The starting design was a nanobody modelled against a tyrosine specific protein phosphatases domain-containing protein from the Bacillus cereus group.

Target sequence, possibly a single domain: MELIILSQEQAIHFRPVKGNKTVLIRIHDPNEIVKTPVFEELFDDIVHLTFHDVVPKEYLPSNIKYFELSHADRVISFVNDYIDAHTIVIHCHAGISRSPALAIGIAWIIKNDYLQNKILESGKYIPNPHVLNVMAEALGVRETKKNIISKYREVEVDLDKQDIEIEF

Starting nanobody: EVQLVESGGGLVQAGGSLRLSCVASGIPIELFLMAWYRQPPGNERDWVATIFDESTLYADSVKGRFTVSRDNAKNTLYLQMNSLEPEDTATYYCWDEYSKIWGQGTLVTVSS

Folding the sequences together gives this model.
Amino acid sequence: MELIILSQEQAIHFRPVKGNKTVLIRIHDPNEIVKTPVFEELFDDIVHLTFHDVVPKEYLPSNIKYFELSHADRVISFVNDYIDAHTIVIHCHAGISRSPALAIGIAWIIKNDYLQNKILESGKYIPNPHVLNVMAEALGVRETKKNIISKYREVEVDLDKQDIEIEF
Amino acid sequence: EVQLVESGGGLVQAGGSLRLSCVASGIPIELFLMAWYRQPPGNERDWVATIFDESTLYADSVKGRFTVSRDNAKNTLYLQMNSLEPEDTATYYCWDEYSKIWGQGTLVTVSS
Repeated sequence: MELIILSQEQAIHFRPVKGNKTVLIRIHDPNEIVKTPVFEELFDDIVHLTFHDVVPKEYLPSNIKYFELSHADRVISFVNDYIDAHTIVIHCHAGISRSPALAIGIAWIIKNDYLQNKILESGKYIPNPHVLNVMAEALGVRETKKNIISKYREVEVDLDKQDIEIEF
Repeated sequence: EVQLVESGGGLVQAGGSLRLSCVASGIPIELFLMAWYRQPPGNERDWVATIFDESTLYADSVKGRFTVSRDNAKNTLYLQMNSLEPEDTATYYCWDEYSKIWGQGTLVTVSS
């Protein structure tokens, strides 16, 4: 299974490879006007999640929608339904926080430490630590993944990371 | 209403330093993904740096020279630019991913 992390603009123009079973996970902001992917019909399935790119704090505005266990359960169910997929494409708006965190969570669902480490070691992302924490809770792996979750609260990005501006 | 106001741009010699500021109102910037972009004259807007929570991310062209930071008490985002090169000449913009708002920009000119 391949995990592809994209910005929204990249995902809108992404063309699935013929013969590769490909599903799409779309992360939207609340009240976003959702744009249809150019090659929507070439995806085998698409699931939509709506939540803000935030880490919960006591002073957040009341209109903020957090990533919750119900979202995690939807992702787990979707991934299990498509465990035979060749490719899962995941996007959010920027492609650097919410979607990489969810992709790491998917690597945990399928128990693939190689995919987890590829995302973590790429230097391309700053995974949302709240999304990581909720995914770990939903999977019962919070203790075994604790060091990974805390890493993104304290870790500076590698200076040799790839050019990310193409992804905005 | 969310507003972002950049300042600190100006003319600087190559090898020099500047610190840009982005004062935000209407949002607590510590909660959201904030970024710096730049638009060179006659070109498209390029991503420069991102800060979210306690993590930062930089474009390859500015790594080791630029540092993004924030002062939460002042609700202000900073870009420390060191070892400036003529290729760094651009209008620099602050970006808030939550509200999808740009600042008005501040011009940086780096002379040889």

Residues are numbered sequentially along each chain, without an antibody scheme, and all mutations are the binder's. Every structure, and every verdict on whether binding rose, fell or held, came from computation rather than measurement.

In CDR1, binder Glu30 hydrogen-bonded to target Tyr59, while Leu31 lay against target Lys57, Tyr59 and Leu60. In CDR2, Phe52 rested on target Asp53, Val54, Ser97 and Asn128, and Leu57 on target Ile96, Lys124 and Ile126. In CDR3, Glu97 hydrogen-bonded to target His93, Tyr98 met target His52 and Ile64, and Lys100 formed a salt bridge with target Asp29.

## Round 1

On this prediction, p.Glu30Gln, p.Leu31Asn and p.Glu54Gly together would make binding stronger. The pose shifted, and binder Gln30 gave up target Tyr59, only grazing Lys57. Binder Asn31 stayed against target Lys57 and Leu60 while hydrogen-bonding to the Val55 backbone through both its side chain and its own backbone. Binder Gly54 traded packing on target Arg153 for a backbone hydrogen bond with Tyr152. The new bonds may have outweighed the losses, and all three mutations were carried forward.

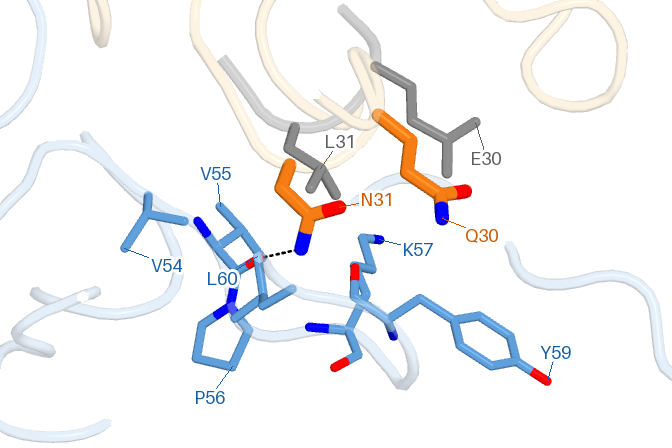
Mutations p.Leu31Asn and p.Glu30Gln near target Val55, Lys57 and Tyr59, with old side chains gray, new ones orange and target residues blue. Here and below, any dashes link polar atoms that lie close in one sampled model; only those that persist from model to model count as bonds in the text.

## Round 2

In terms of predicted binding, p.Pro28Ile, p.Ser55Thr and p.Tyr98Asn were a large step backward from the best design so far. These binder positions had touched target Pro61, Ile126 and the His52/Ile64 pair, respectively. The variant could not be placed reliably, so loss of the aromatic ring at 98 was only one possible cause.

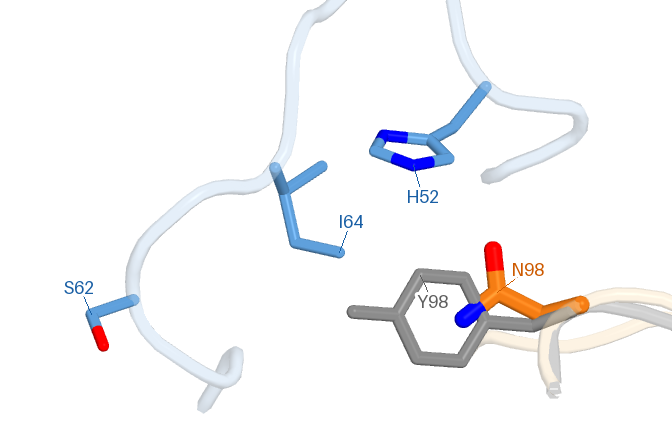
Mutation p.Tyr98Asn, laid onto the earlier pose, near target His52 and Ile64.

## Round 3

Assessed for binding to the target, the p.Ser55Asp and p.Glu97Pro variant was predicted to bind far less strongly than the best design so far. No dependable pose emerged. Proline could not reproduce binder Glu97's side-chain hydrogen bond to target His93 and may have distorted CDR3, while aspartate would bring charge beside the nonpolar target Ile126.

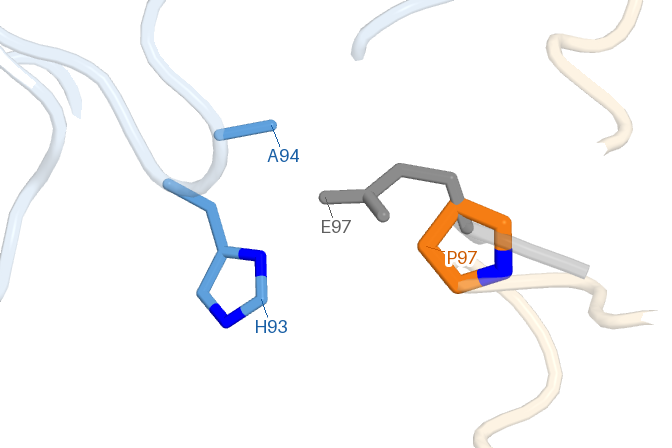
Mutation p.Glu97Pro, laid onto the earlier pose, beside target His93 and Ala94.

## Round 4

After p.Ser55Phe and p.Lys100Ala, the binder was expected to bind much more loosely. Its placement was uncertain. Alanine removed the charge that had paired with target Asp29, and phenylalanine may have been too bulky where the small serine had met target Ile126.

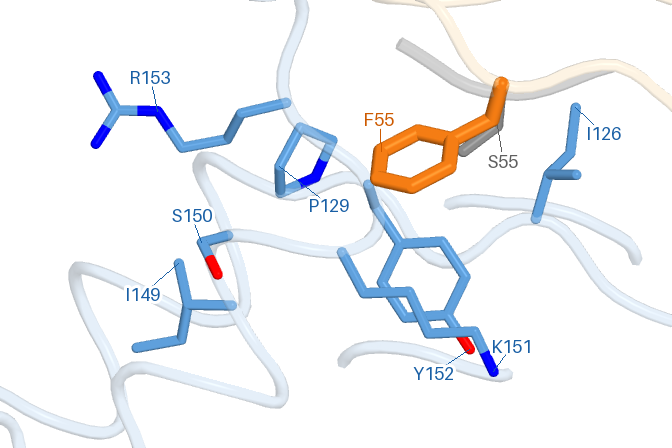
Mutation p.Ser55Phe, overlaid on the earlier pose, near target Ile126, Pro129 and Tyr152.

## Round 5

Carrying p.Leu57Ile, p.Glu97Asn and p.Tyr98Trp, the binder was predicted to attach far less firmly. In a shifted pose, binder residue 57 moved from target Lys124 to Tyr125 and Ile126, Asn97 bonded to target Asp53 instead of His93, and Trp98 kept target His52 and Ile64. Binder Asn31 lost its bonds to target Val55, suggesting that the rearrangement had costs beyond the mutated sites. The round 1 design remained the best so far.

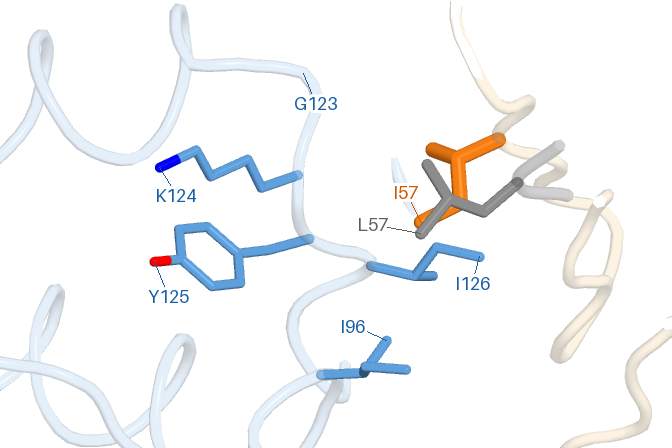
Mutation p.Leu57Ile beside target Lys124, Tyr125 and Ile126.

## Round 6

As modelled, p.Thr50Met, p.Asp53Glu and p.Ser99Asn would strengthen binding. Binder residue 50 switched from target Ile126 to Ile96, a reasonable partner for methionine's flexible, nonpolar side chain. Binder Glu53 kept the aspartate's salt bridge to target Lys57 and hydrogen bond to the Glu154 backbone, though it still sat near Glu154's negative charge. Binder residue 99 made no lasting contact before or after.

Elsewhere, binder Asn31 exchanged its bonds to target Val55 for one to Tyr59, and Tyr98 gained target Val54. Better nonpolar packing may have helped, but no mutation could be credited alone. All three were kept.

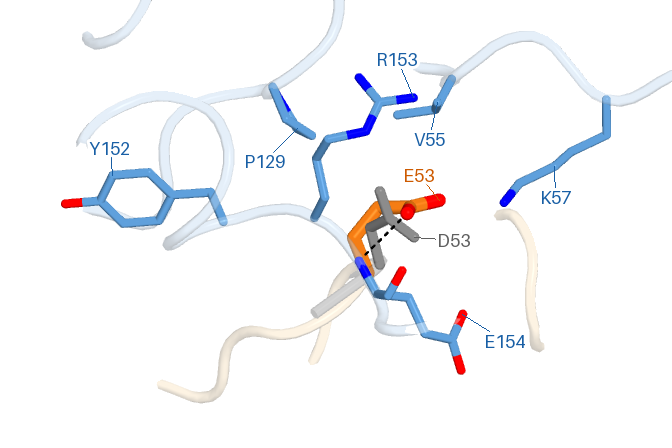
Mutation p.Asp53Glu among target Val55, Lys57, Pro129 and Glu154.

## Round 7

For computed binding, p.Gly54Ser, p.Leu57Ala and p.Tyr98Phe were a step back from the best design so far. Binder Ser54 hydrogen-bonded to the backbone of target Lys151 and Tyr152, and Phe98 retained target His52 and Val54 while adding Ile64. Binder Ala57, however, lost leucine's packing against target Ile96 and only brushed Lys124 and Ile126. That shortening may have cost more than the new contacts returned.

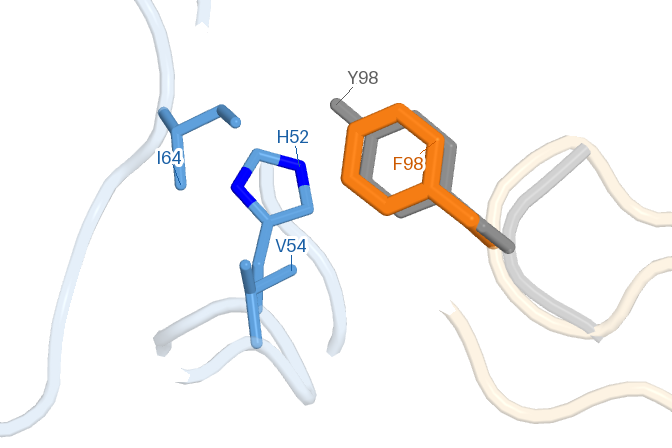
Mutation p.Tyr98Phe beside target His52, Val54 and Ile64.

## Round 8

When the p.Ile51Thr and p.Tyr98Trp variant was assessed, its predicted binding fell far below that of the best design so far. It gave no trustworthy pose. Binder Ile51 had scarcely reached target Ile126, so its replacement may have disturbed the nanobody's own packing. Alternatively, tryptophan may have fitted poorly where tyrosine had met target His52 and Val54.

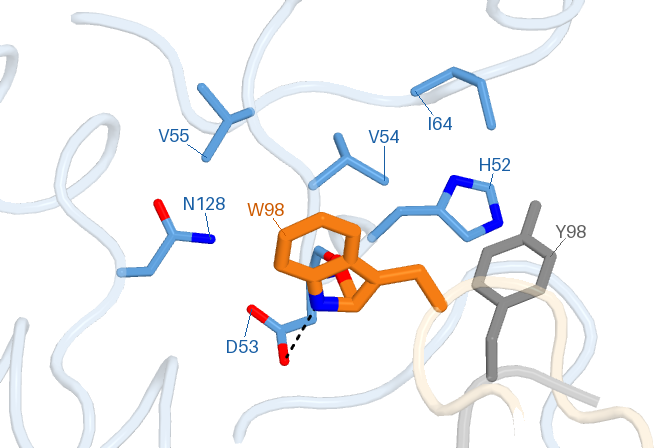
Mutation p.Tyr98Trp near target His52, Val54 and Ile64.

## Round 9

After p.Asn31Leu and p.Gly54Glu, the binder would likely bind tighter, according to the prediction. Binder Leu31 gave up the hydrogen bond to target Tyr59 and lay against Lys57, Leu60 and Val157. Binder Glu54 moved its backbone hydrogen bond from target Tyr152 to Arg153 and packed against Arg153 and Val155. The target's C-terminal stretch also gained contacts, with Leu159 and Ile166 meeting binder Pro28, and Glu167 bonding to binder Glu1.

Both mutations restored starting residues, now with additional partners, suggesting that their value depended on the surrounding sequence. Both were carried forward.

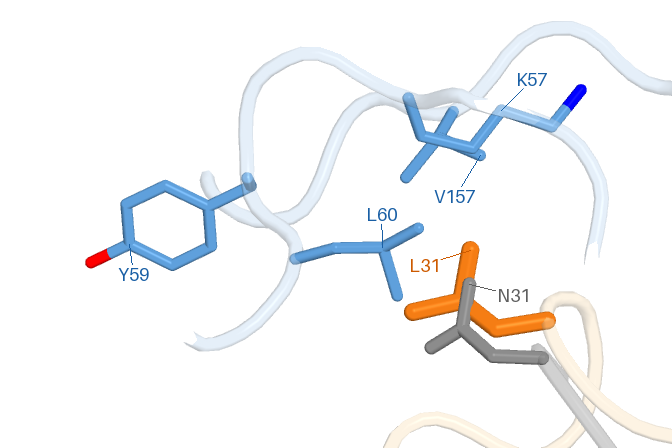
Mutation p.Asn31Leu among target Lys57, Tyr59, Leu60 and Val157.

## Round 10

With p.Met50Thr and p.Glu54Arg, the binder was expected to hold the target less firmly. Binder Thr50 still touched target Ile96 and added Ile126. Binder Arg54 lay along target Lys151 to Glu154 and bonded to the Ser150 backbone, but lost the backbone pairing with Arg153. Binder Glu53 lost its bond to target Val155 and again approached the like-charged Glu154, while binder Asn75 lost its bond to target Gln162. These changes may have outweighed a regained salt bridge between binder Arg70 and target Glu154.

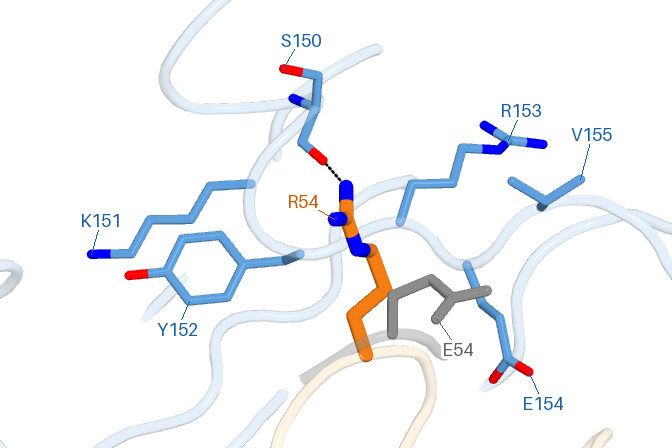
Mutation p.Glu54Arg alongside target Ser150 through Val155.

## Round 11

On this prediction, p.Leu31Val, p.Leu33Arg and p.Glu97Pro would make binding much weaker. Without a reliable pose, the reasons were conjectural. Valine shortened the side chain facing target Lys57, Leu60 and Val157, arginine added bulk and charge near target Ile96, and proline again removed the hydrogen-bond partner of target His93.

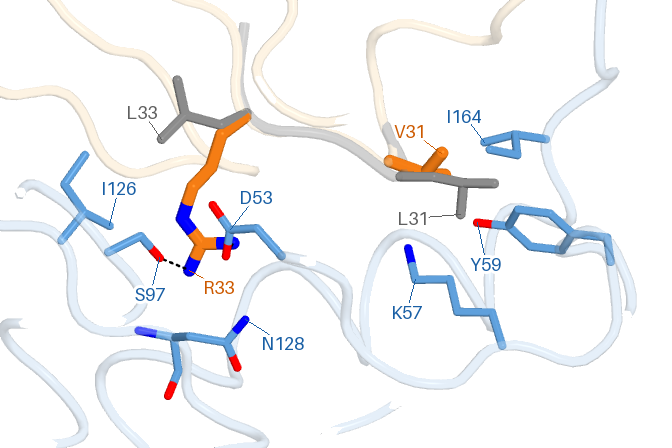
Mutations p.Leu33Arg and p.Leu31Val with target Asp53, Lys57, Tyr59 and Ile126.

## Round 12

In modelled binding, p.Gly26Leu, p.Phe52Glu and p.Leu57Phe were a major setback from the best design so far. The complex could not be modelled with confidence. Binder Phe52 had rested on target Asp53, Val54 and Asn128, so glutamate would replace an aromatic surface with a negative charge beside another. The larger residues at binder positions 26 and 57 might also have crowded the target's C-terminus and Lys124 region, respectively.

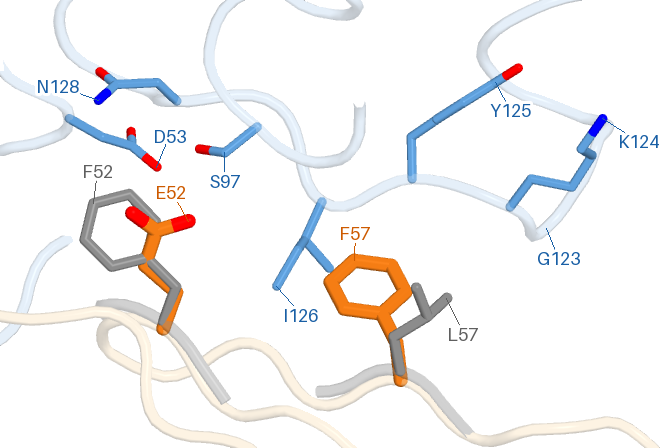
Mutations p.Phe52Glu and p.Leu57Phe, overlaid on the earlier pose, near target Asp53, Lys124 and Asn128.

## Round 13

Evaluated against the target, the variant with p.Gln30Glu, p.Glu53Asp and p.Asn99Ser was computed to bind far less strongly than the best design so far. The pose shifted. Binder Glu30 lost glutamine's hydrogen bond to target Gln162 and its packing on Val155 and Val157. Binder Asp53 kept only the salt bridge to target Lys57, and binder Glu1 and Pro28 lost their round 9 gains.

This variant was the starting sequence plus p.Thr50Met, so methionine alone could not sustain the improvement. A neutral amide at 30 and a longer acid at 53 probably mattered, although an indirect role for 99 remained possible.

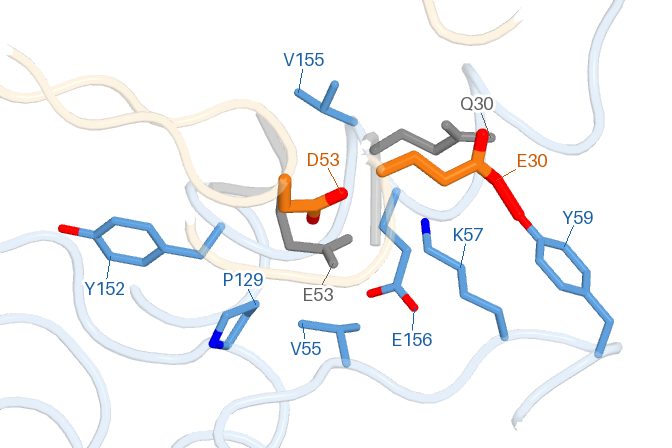
Mutations p.Glu53Asp and p.Gln30Glu near target Val55, Lys57, Tyr59 and Val155.

## Round 14

Following p.Gly26Val, p.Leu33Ile and p.Phe52Ile, much looser binding was predicted. No convincing placement was found. Binder Gly26 and Leu33 had made only glancing contact, whereas Phe52 had packed against the target. Losing its flat ring, or straining the loops with beta-branched side chains, could have been responsible.

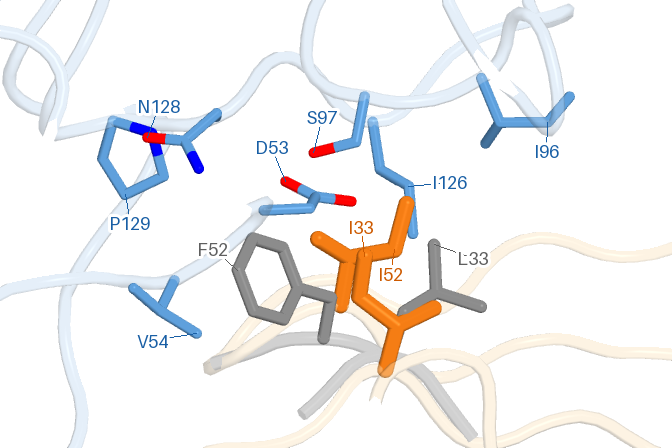
Mutations p.Phe52Ile and p.Leu33Ile, laid onto the earlier pose, near target Asp53, Val54 and Ile96.

## Round 15

Bearing p.Pro28Leu, p.Leu31Ser and p.Glu53Ser, the binder was modelled as attaching much less firmly. Its new contacts could not be determined. Binder Pro28 had nestled against target Leu159, Ile166 and Phe168, and its rigidity may have shaped CDR1. The serines would shed nonpolar surface at 31 and, at 53, the salt bridge to target Lys57.

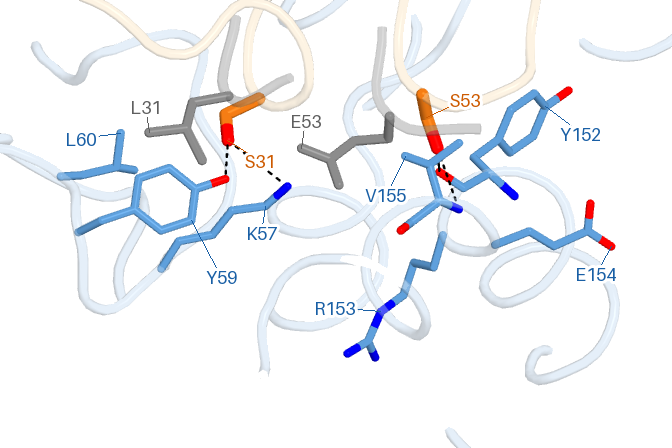
Mutations p.Glu53Ser and p.Leu31Ser near target Lys57, Leu60 and Glu154.

## Round 16

By this calculation, p.Ser55Thr, p.Leu57Ala and p.Tyr98Phe would greatly weaken binding. The pose was too uncertain to explain why, though alanine was unlikely to span target Ile96, Lys124 and Tyr125 as leucine had. The same mutations at 57 and 98 had accompanied the loss in round 7, but their effects were never separated.

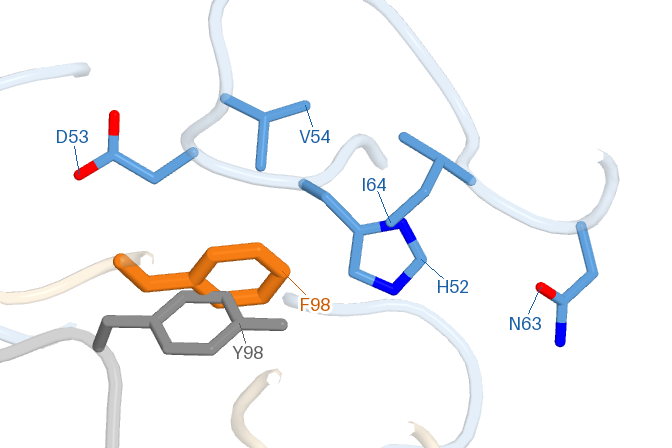
Mutation p.Tyr98Phe with target His52, Val54, Asn63 and Ile64.

## The resulting design

The round 9 design was the best overall, with a confidently modelled interface and far better predicted binding than the start.

Final nanobody: EVQLVESGGGLVQAGGSLRLSCVASGIPIQLFLMAWYRQPPGNERDWVAMIFEESTLYADSVKGRFTVSRDNAKNTLYLQMNSLEPEDTATYYCWDEYNKIWGQGTLVTVSS

Its net mutations were p.Glu30Gln, p.Thr50Met, p.Asp53Glu and p.Ser99Asn.

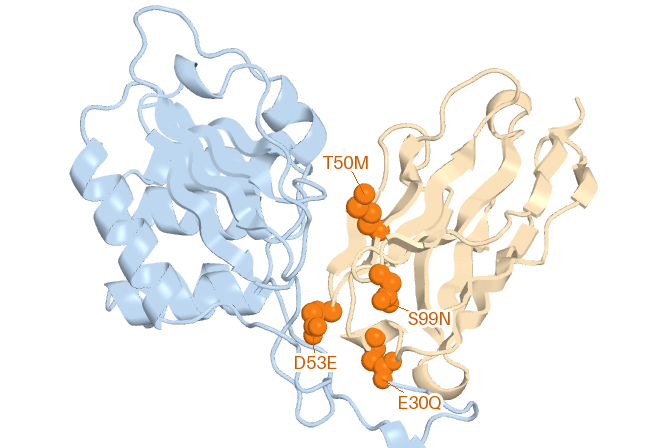
The final complex, with the target pale blue, the binder pale orange and side chains differing from the start as orange spheres.

## What the predictions favored

In CDR1, the predictions favored a rigid Pro28, a neutral Gln30 and a nonpolar Leu31, all reaching the target's C-terminal stretch. Binder framework residues Asn72, Ala73 and Asn75 added hydrogen bonds there.

In CDR2, they favored nonpolar Met50 and Leu57 against target Ile96, aromatic Phe52 against target Asp53 and Val54, and a small Ser55 beside target Ile126. Binder Glu53 supplied a long acid for target Lys57, and Glu54 a backbone bond to target Arg153. In CDR3, they favored hydrogen-bonding Glu97 for target His93, aromatic Tyr98 for target His52, Val54 and Ile64, and positive Lys100 for target Asp29.

Binder changes to avoid included removing the ring at 52, enlarging 55, replacing Leu57, Glu97 or Tyr98 even with similar residues, and removing the charge at 100. Each was tried only alongside other mutations, so these preferences remained inferences from combined predicted effects.